The target was an OmpR/PhoB-type domain-containing protein from Sinorhizobium.

Target sequence: MRGCLTPAEIRVFDKLLASGPEGIAKVDLSIHLFGDLGTAESKMNRTAKLVSRIRQKLDRYGYHIQRNPPLKHGVYRLIPEAA

Starting antibody Fv, with heavy (H:) and light (L:) chains each numbered sequentially: VH: QVQLQESGPGLVAPSQSLSITCTVSGFSDTVYTINWVRQPPGKGLEWLGMISFAEITLYNSALKSRLSISKDNSKSQVFLKMNSLHTDDTARYYCARELGGAFKYWGQGTTVTVSS VL: DIVLTQSPASLSASVGETVTITCRASGNIEDYLAWYQQKQGKSPQLLVYYASSLADGVPSRFSGSGSGTQYSLKINSLQPDDFGSYYCQHDYNTYTFGGGTKLEIK

In silico complex, binder last:
Amino acid sequence: MRGCLTPAEIRVFDKLLASGPEGIAKVDLSIHLFGDLGTAESKMNRTAKLVSRIRQKLDRYGYHIQRNPPLKHGVYRLIPEAA
Amino acid sequence: QVQLQESGPGLVAPSQSLSITCTVSGFSDTVYTINWVRQPPGKGLEWLGMISFAEITLYNSALKSRLSISKDNSKSQVFLKMNSLHTDDTARYYCARELGGAFKYWGQGTTVTVSS
Amino acid sequence: DIVLTQSPASLSASVGETVTITCRASGNIEDYLAWYQQKQGKSPQLLVYYASSLADGVPSRFSGSGSGTQYSLKINSLQPDDFGSYYCQHDYNTYTFGGGTKLEIK
């Protein structure tokens, strides 16, 4: 599974995994990934691009990223798929 | 204050193994990736590998048969092991933490000389 | 693996000149490219990440540009403190450094 992820995608997967069932707000994920490198807007845009790429790869590995879970707008969380 | 510090053996004989420790401090966030980079004297930078929070490892494909990266979270340490050393493995070895896909935080590096 | 080719390998220039260093990737790296400066005896220092974003504290006379397979680092109004080695690096599928460019001040 992890052998097809790029380093940037592994960083997203790591943080989503560490965030557990609560997930993480997009803005907080962007701060984790980029810290003080860049503007808030550029970090958010790069974050969305990375999440989009990982979503396409994770389906074949038994995971998906849920966006905006019920009552949690602007949140991502990692969902293991049933076998 | 973020700090990374490498500790290694200095001098190692050919055909033996190299072990280097990177001690990480000053990070408030435990979810980080540590990378290993080396630089032979007078030469360029060469990425060796990384270990992530989830303990995912990636290695330089030319070296992966000789490399092992592991960590001990209780001591905030990351370990590099390289087997079957050659004199060409003489280099300064750095650990670095990436931010945004780039290596923002670097240790000072430790020099390893492979010589009989 | 995607290979980075830096050019030139070495460069001499005078204070006040503008210089450009290039980095060519063997495949599309989608702006996942960083630039580093390394002064002799020191650890590398990040200048640019994601092709064109300047790291905090880096003077505005440095700029990165490019896309796809062609990337450049430009240094306007070269200062004495700018000499040293420069490296590009991608993290698209693995991490790879370019071969480096040594910048010498005349």
């Amino acid at each position: 599974m992890r052998g097809c992820l790029t380093p940037a995608e592994i960083r997203v997967f790591d943080k989503l995994l560490a965030s557990g069932p609560e997930g993480i707000a997009k803005v907080d994920l962007s701060i984790h990934l980029f810290g003080d490198l860049g503007t808030a807007e550029s970090k958010m845009n790069r974050t969305a691009k990375l999440v989009s790429r990982i979503r396409q790869k994770l389906d074949r590995y038994g995971y998906h990223i849920q966006r905006n879970p019920p009552l949690k707008h602007g949140v991502y969380r990692l969902i293991p798929e049933a076998a | 204050q973020v700090q990374l510090q490498e500790s290694g053996p200095g001098l190692v004989a050919p055909s033996q193994s190299l072990s280097i420790t990177c001690t990480v401090s000053g990070f408030s966030d435990t979810v980080y990736t540590i990378n290993w980079v080396r630089q032979p004297p007078g030469k360029g930078l060469e990425w060796l590998g990384m270990i992530s929070f989830a303990e995912i490892t990636l290695y330089n494909s030319a070296l992966k048969s000789r490399l092992s990266i592991s960590k001990d979270n209780s001591k905030s340490q990351v370990f590099l092991k390289m087997n079957s050393l050659h004199t060409d493995d003489t280099a300064r070895y750095y650990c670095a933490r990436e931010l945004g896909g780039a290596f923002k935080y670097w240790g000072q590096g430790t020099t390893v000389t492979v010589s009989s | 693996d995607i290979v980075l080719t830096q050019s030139p390998a070495s460069l001499s220039a005078s204070v006040g000149e503008t210089v450009t260093i290039t980095c060519r990737a063997s495949g599309n790296i989608e702006d996942y490219l960083a630039w580093y400066q390394q002064k002799q005896g020191k650890s590398p220092q990040l200048l640019v990440y994601y092709a064109s974003s300047l790291a905090d504290g880096v003077p505005s006379r440095f700029s990165g540009s490019g896309s796809g397979t062609q990337y450049s680092l430009k240094i306007n109004s070269l200062q004495p403190d700018d000499f040293g080695s420069y490296y590009c690096q991608h993290d698209y599928n693995t991490y790879t450094f370019g071969g480096g460019t040594k910048l010498e001040i005349k």

However plausible, all structures and binding effects described here were predicted, not measured.

The predicted verdict on H:Thr57Leu was greatly improved binding relative to the starting design. Neither the polar threonine nor the hydrophobic leucine at this CDR-H2 position touched the target consistently, so the contacts did not explain the gain, although an indirect effect on the loop was possible. The mutant became the best design so far.

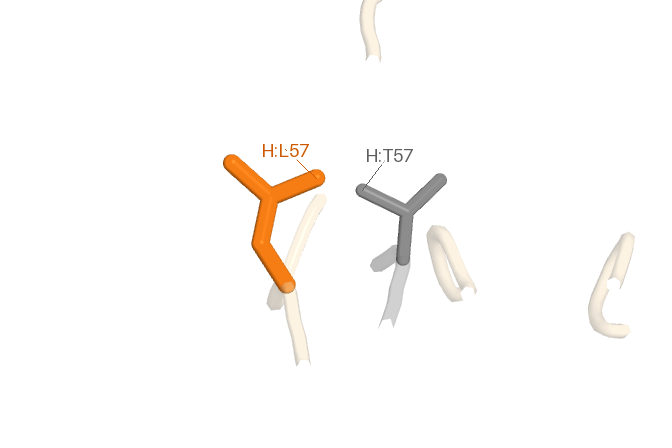
H:Thr57Leu, with the old side chain gray and the new one orange; target residues, otherwise blue, were too distant to draw. These views use one predicted model apiece and draw its polar contacts as dashes; a bond that most other predictions lack is treated as absent in the text.

L:Tyr50Asn yielded a binder expected to grip the target more firmly than the best design so far. In that design, the CDR-L2 tyrosine had no lasting partner, whereas asparagine hydrogen-bonded to the backbone of target Phe34. L:Glu30 also gained a backbone hydrogen bond with target Arg46. A compact amide may have suited this stretch of target backbone better than a bulky ring. The replacement was kept.

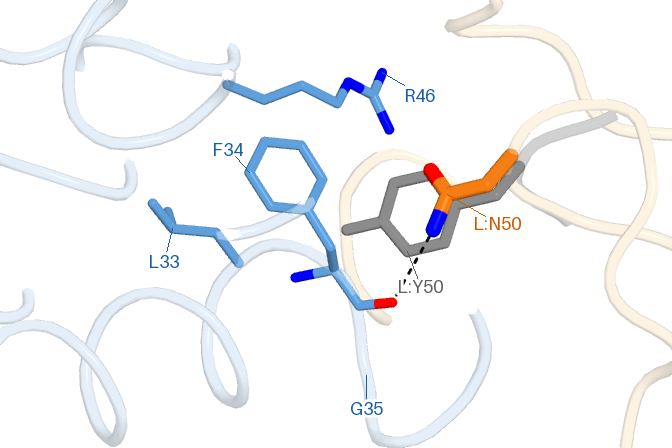
L:Tyr50Asn with target Leu33, Phe34, Gly35 and Arg46.

H:Ile56Val probably impaired binding severely, according to the prediction. Both side chains rested against target Ile10 and Phe13 from CDR-H2, so no lost partner accounted for the drop. Valine, one carbon smaller, may have filled this hydrophobic patch less completely. Isoleucine was retained.

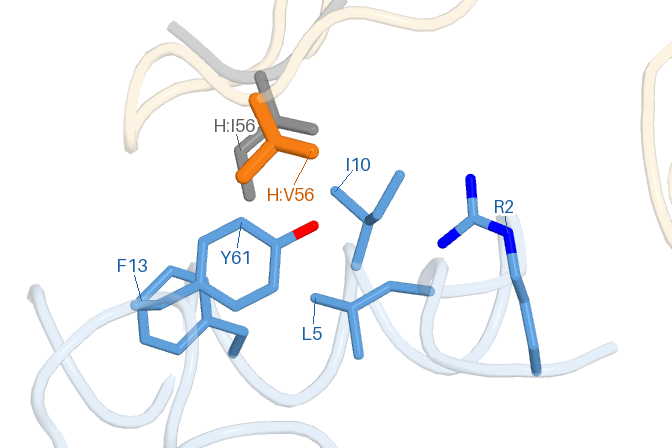
H:Ile56Val with target Arg2, Leu5, Ile10, Phe13 and Tyr61.

Incorporating H:Leu57Trp was predicted to leave affinity about the same. Like leucine, the much larger tryptophan formed no persistent contact with the target, suggesting that this CDR-H2 position had room for bulk but gained nothing from more of it. Leucine stayed.

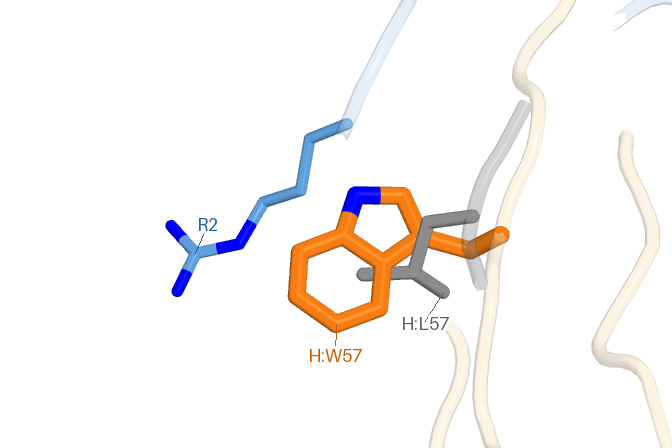
H:Leu57Trp with target Arg2.

The mutant H:Gly100Ala + L:Ser53Met + L:Asn93Asp was computed to be stabilizing for binding. In CDR-H3, glycine had only grazed target Arg11 and Leu33, whereas alanine, with its added methyl group, packed against target Phe34. In CDR-L2, the longer methionine kept serine's contact with target Leu37 and reached Gly38 as well. In CDR-L3, aspartate merely brushed target Thr6 and Pro7, as asparagine had. Added nonpolar packing was a plausible cause, but no replacement was tested alone. All three were carried forward.

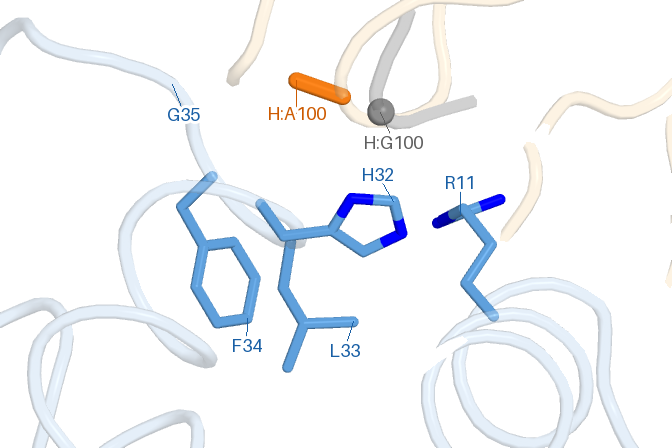
H:Gly100Ala with target Arg11, His32, Leu33, Phe34 and Gly35.

Checked in silico, H:Ser52Gln looked like a major downgrade. The CDR-H2 serine had hydrogen-bonded to target Asp14, which also made backbone hydrogen bonds with H:Phe53 and H:Ala54. The mutant could not be placed reliably on the target, leaving its contacts unknown. Glutamine can also donate hydrogen bonds, but may have been too long for this close arrangement. Serine was kept.

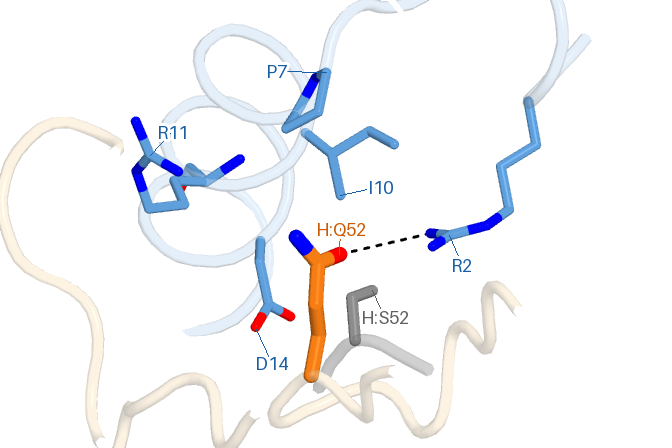
H:Ser52Gln with target Pro7, Ile10, Arg11 and Asp14.

For H:Ser52Tyr, the computed verdict was sharply reduced binding. Again no dependable binding geometry emerged. Tyrosine preserved a hydroxyl group but carried it on a large ring, presumably far from where serine's had met target Asp14. Together with the glutamine result, this suggested that the site needed a small side chain. The mutant was discarded.

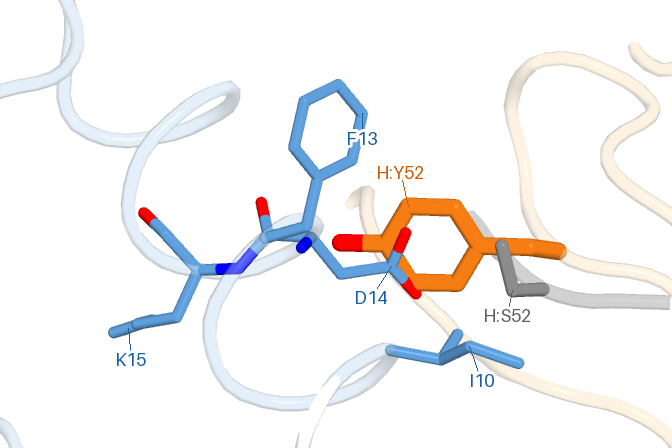
H:Ser52Tyr laid onto the earlier design's pose, with target Ile10, Phe13, Asp14 and Lys15.

H:Phe53Tyr gave a binder modelled to hold the target about as firmly as the best design so far. Either CDR-H2 ring lay against target Asp14 and Ala18, and the backbone hydrogen bond with Asp14 persisted. The added hydroxyl found no new partner, and phenylalanine remained.

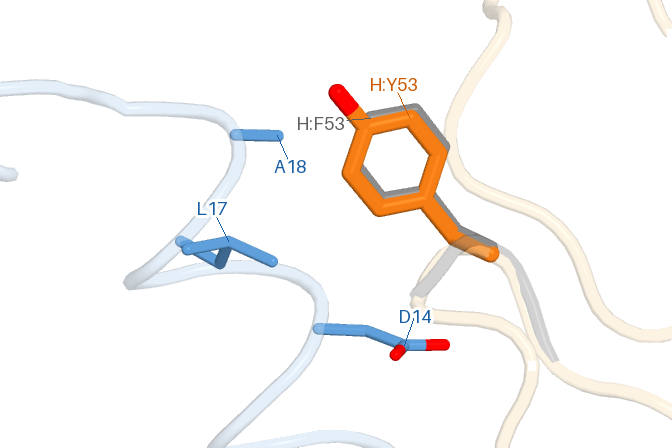
H:Phe53Tyr with target Asp14, Leu17 and Ala18.

H:Leu57Phe probably made no appreciable difference to binding, as modelled. In the best design so far, leucine lightly touched target Arg2 and Gly3, while phenylalanine made no sustained contact. Those glancing contacts therefore seemed dispensable, and all three large hydrophobic residues tried here behaved alike. Leucine was again retained.

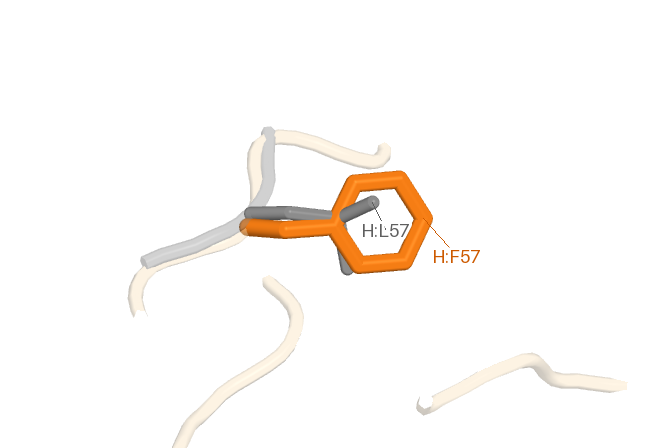
H:Leu57Phe, with no target residue near enough to draw.

Introducing H:Phe53Ile + H:Ile56Phe + L:Thr94Asn was expected to reduce affinity. In CDR-H2, H:Ile53 kept the packing and backbone hydrogen bond with target Asp14 but lost Ala18, while H:Phe56 added target Leu5 to the existing contacts with Ile10 and Phe13. In CDR-L3, both threonine and asparagine only skimmed target Pro7. Elsewhere, L:Asn50 gained packing against target Phe34, but H:Val31 lost its hold on target Asp14, Lys15 and His32. The losses may have outweighed the gains, though no single replacement could be blamed. None was kept.

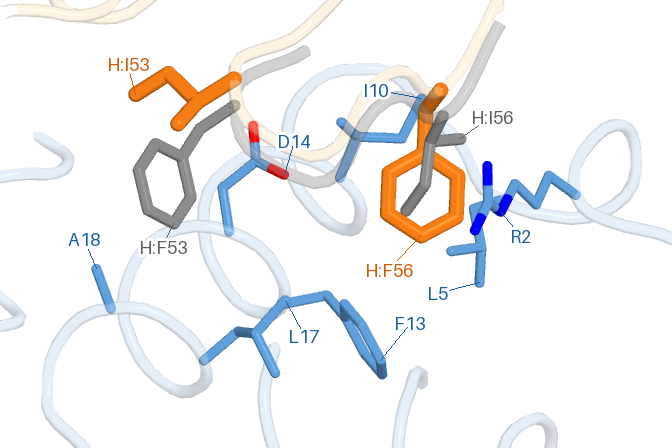
H:Phe53Ile + H:Ile56Phe with target Leu5, Ile10, Phe13, Asp14 and Ala18.

The combination H:Ala100Pro + L:Tyr32Arg + L:Tyr95Ile was predicted to be strongly destabilizing for binding. Proline in CDR-H3 touched target Leu33 in addition to Phe34, and isoleucine in CDR-L3 preserved the contact with target Pro7. In CDR-L1, however, a ring that had packed against target Ala8 and Phe34 gave way to a positive charge near target Arg11. The hydrogen bonds of L:Glu30 with target Arg46 and of L:Asn50 with target Phe34 also disappeared. Charge repulsion was a likely contributor, although it was not isolated. The mutant was set aside.

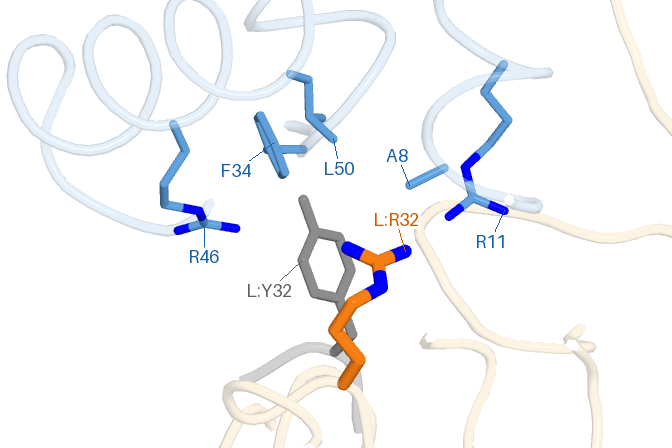
L:Tyr32Arg with target Ala8, Arg11, Phe34, Arg46 and Leu50.

Assessed computationally, H:Val31Asp + L:Tyr32Asp + L:Met53Tyr looked like a far poorer binder. Beforehand, H:Val31 in CDR-H1 had contacted target Asp14, Lys15 and His32, L:Tyr32 had covered target Ala8 and Phe34, and L:Met53 had lain along target Leu37 and Gly38. The mutant's placement was too uncertain to assign new contacts. A negative charge near target Asp14 and the loss of aromatic packing were possible causes. The best design so far stood.

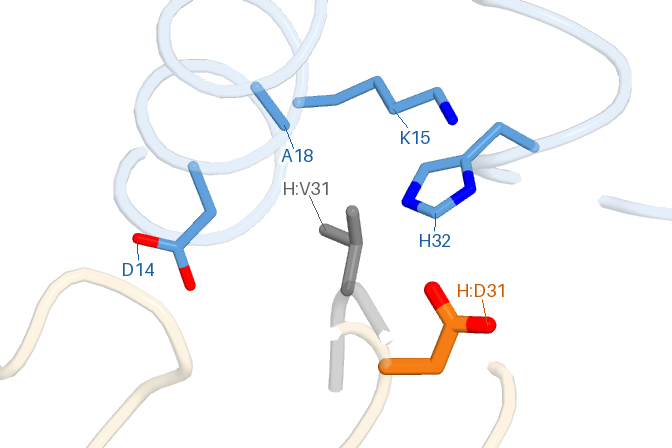
H:Val31Asp with target Asp14, Lys15, Ala18 and His32.

The modelled verdict on H:Met50Ile + H:Ala54Trp + L:Tyr32Phe was much weaker binding. In CDR-H2, the shorter, branched isoleucine lost methionine's contact with target Ile10. Tryptophan leaned on target Asp14 and Leu17, giving up alanine's packing against target Phe13 and its backbone hydrogen bond with Asp14. H:Val31 also parted from target Asp14, Lys15 and His32, whereas L:Phe32 kept tyrosine's contacts with target Ala8 and Phe34. This pattern suggested a disturbed heavy-chain fit without singling out one replacement. All three were dropped.

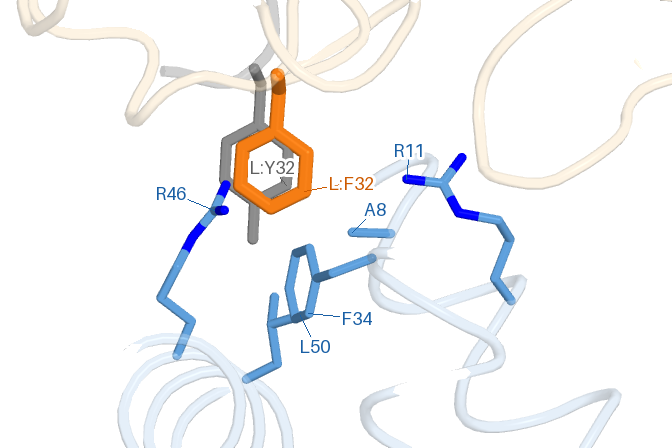
L:Tyr32Phe with target Ala8, Arg11, Phe34, Arg46 and Leu50.

H:Val31Ile produced a binder with about the same predicted grip as the best design so far. The slightly longer CDR-H1 side chain touched target Ala18 in place of Asp14, Lys15 and His32. Valine's particular contacts thus appeared replaceable, which cautioned against blaming earlier declines on their loss alone. Valine stayed.

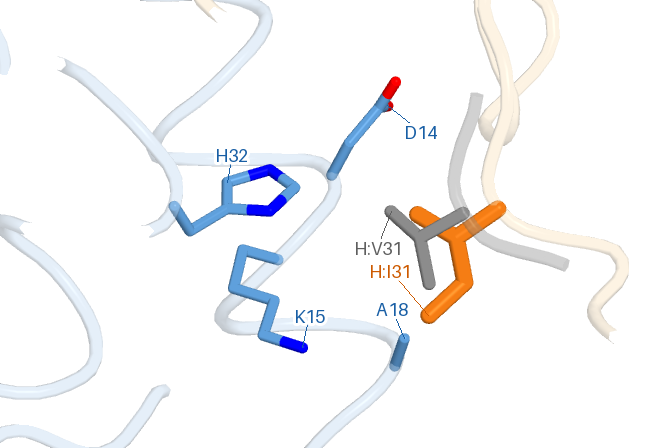
H:Val31Ile with target Asp14, Lys15, Ala18 and His32.

By prediction, H:Val31Phe + H:Glu55Gly + L:Asp93Tyr probably weakened binding greatly. Of the original residues, only H:Val31 had packed against the target, at Asp14, Lys15 and His32. H:Glu55 in CDR-H2 had no regular partner, and L:Asp93 had scarcely reached target Thr6 and Pro7. No trustworthy model of the complex was obtained, so crowding by the new rings or loosening of CDR-H2 by glycine remained conjecture. The mutant was not adopted.

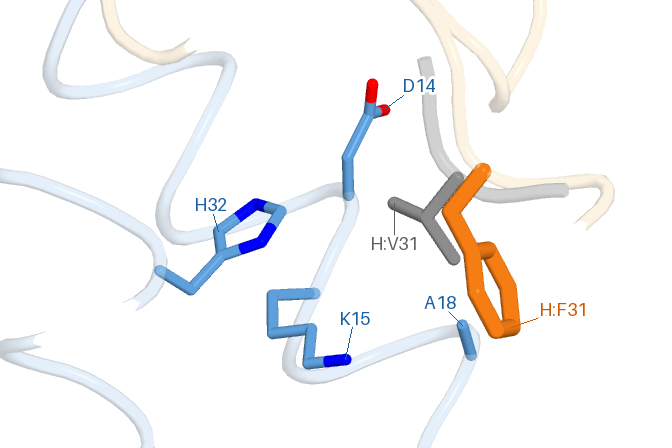
H:Val31Phe laid onto the earlier design's pose, with target Asp14, Lys15, Ala18 and His32.

The best design overall carried H:Thr57Leu + H:Gly100Ala + L:Tyr50Asn + L:Ser53Met + L:Asn93Asp. It was predicted to bind far better than the starting design, and its interface was modelled with confidence.

Final sequence: VH: QVQLQESGPGLVAPSQSLSITCTVSGFSDTVYTINWVRQPPGKGLEWLGMISFAEILLYNSALKSRLSISKDNSKSQVFLKMNSLHTDDTARYYCARELAGAFKYWGQGTTVTVSS VL: DIVLTQSPASLSASVGETVTITCRASGNIEDYLAWYQQKQGKSPQLLVYNASMLADGVPSRFSGSGSGTQYSLKINSLQPDDFGSYYCQHDYDTYTFGGGTKLEIK

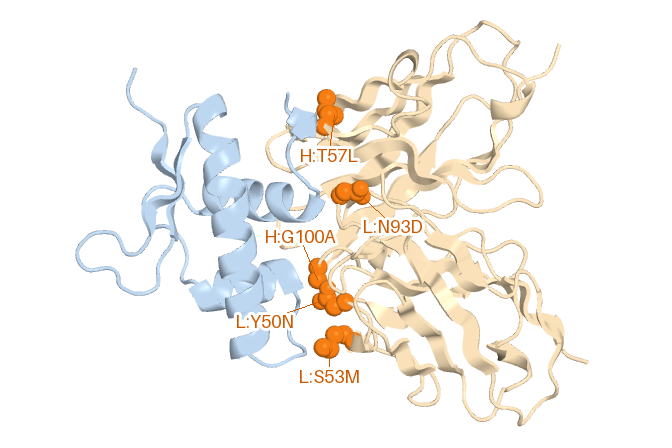
The whole final complex, with the target pale blue, the binder pale orange and side chains that differed from the start as orange spheres.

Overall, the predictions favored a closely fitted CDR-H2 around target Asp14, with a small hydrogen-bonding residue at H:52, an aromatic ring at H:53 and alanine retained at H:54. Hydrophobic H:Met50, H:Ile56 and H:Leu58 together covered target Pro7, Ile10 and Phe13. At H:57, a large hydrophobic residue was preferred to threonine despite having little direct contact. Acidic residues, never varied, met the target's positive charges: H:Glu98 and L:Asp91 paired with target Arg11, and L:Glu30 with target Lys49 and Arg53.

Around target Phe34 and Leu37, the predictions favored asparagine at L:50 for its hydrogen bond to the target backbone, alongside a ring at L:32 and the nonpolar H:Ala100 and L:Met53, the last two supported only as part of a combined mutant. Either valine or isoleucine served at H:31. The predictions argued most directly against enlarging H:Ser52 or shortening H:Ile56. With less certainty, because the replacements came in groups, they also disfavored a charge at L:32, an acidic or aromatic residue at H:31, and bulk at H:54.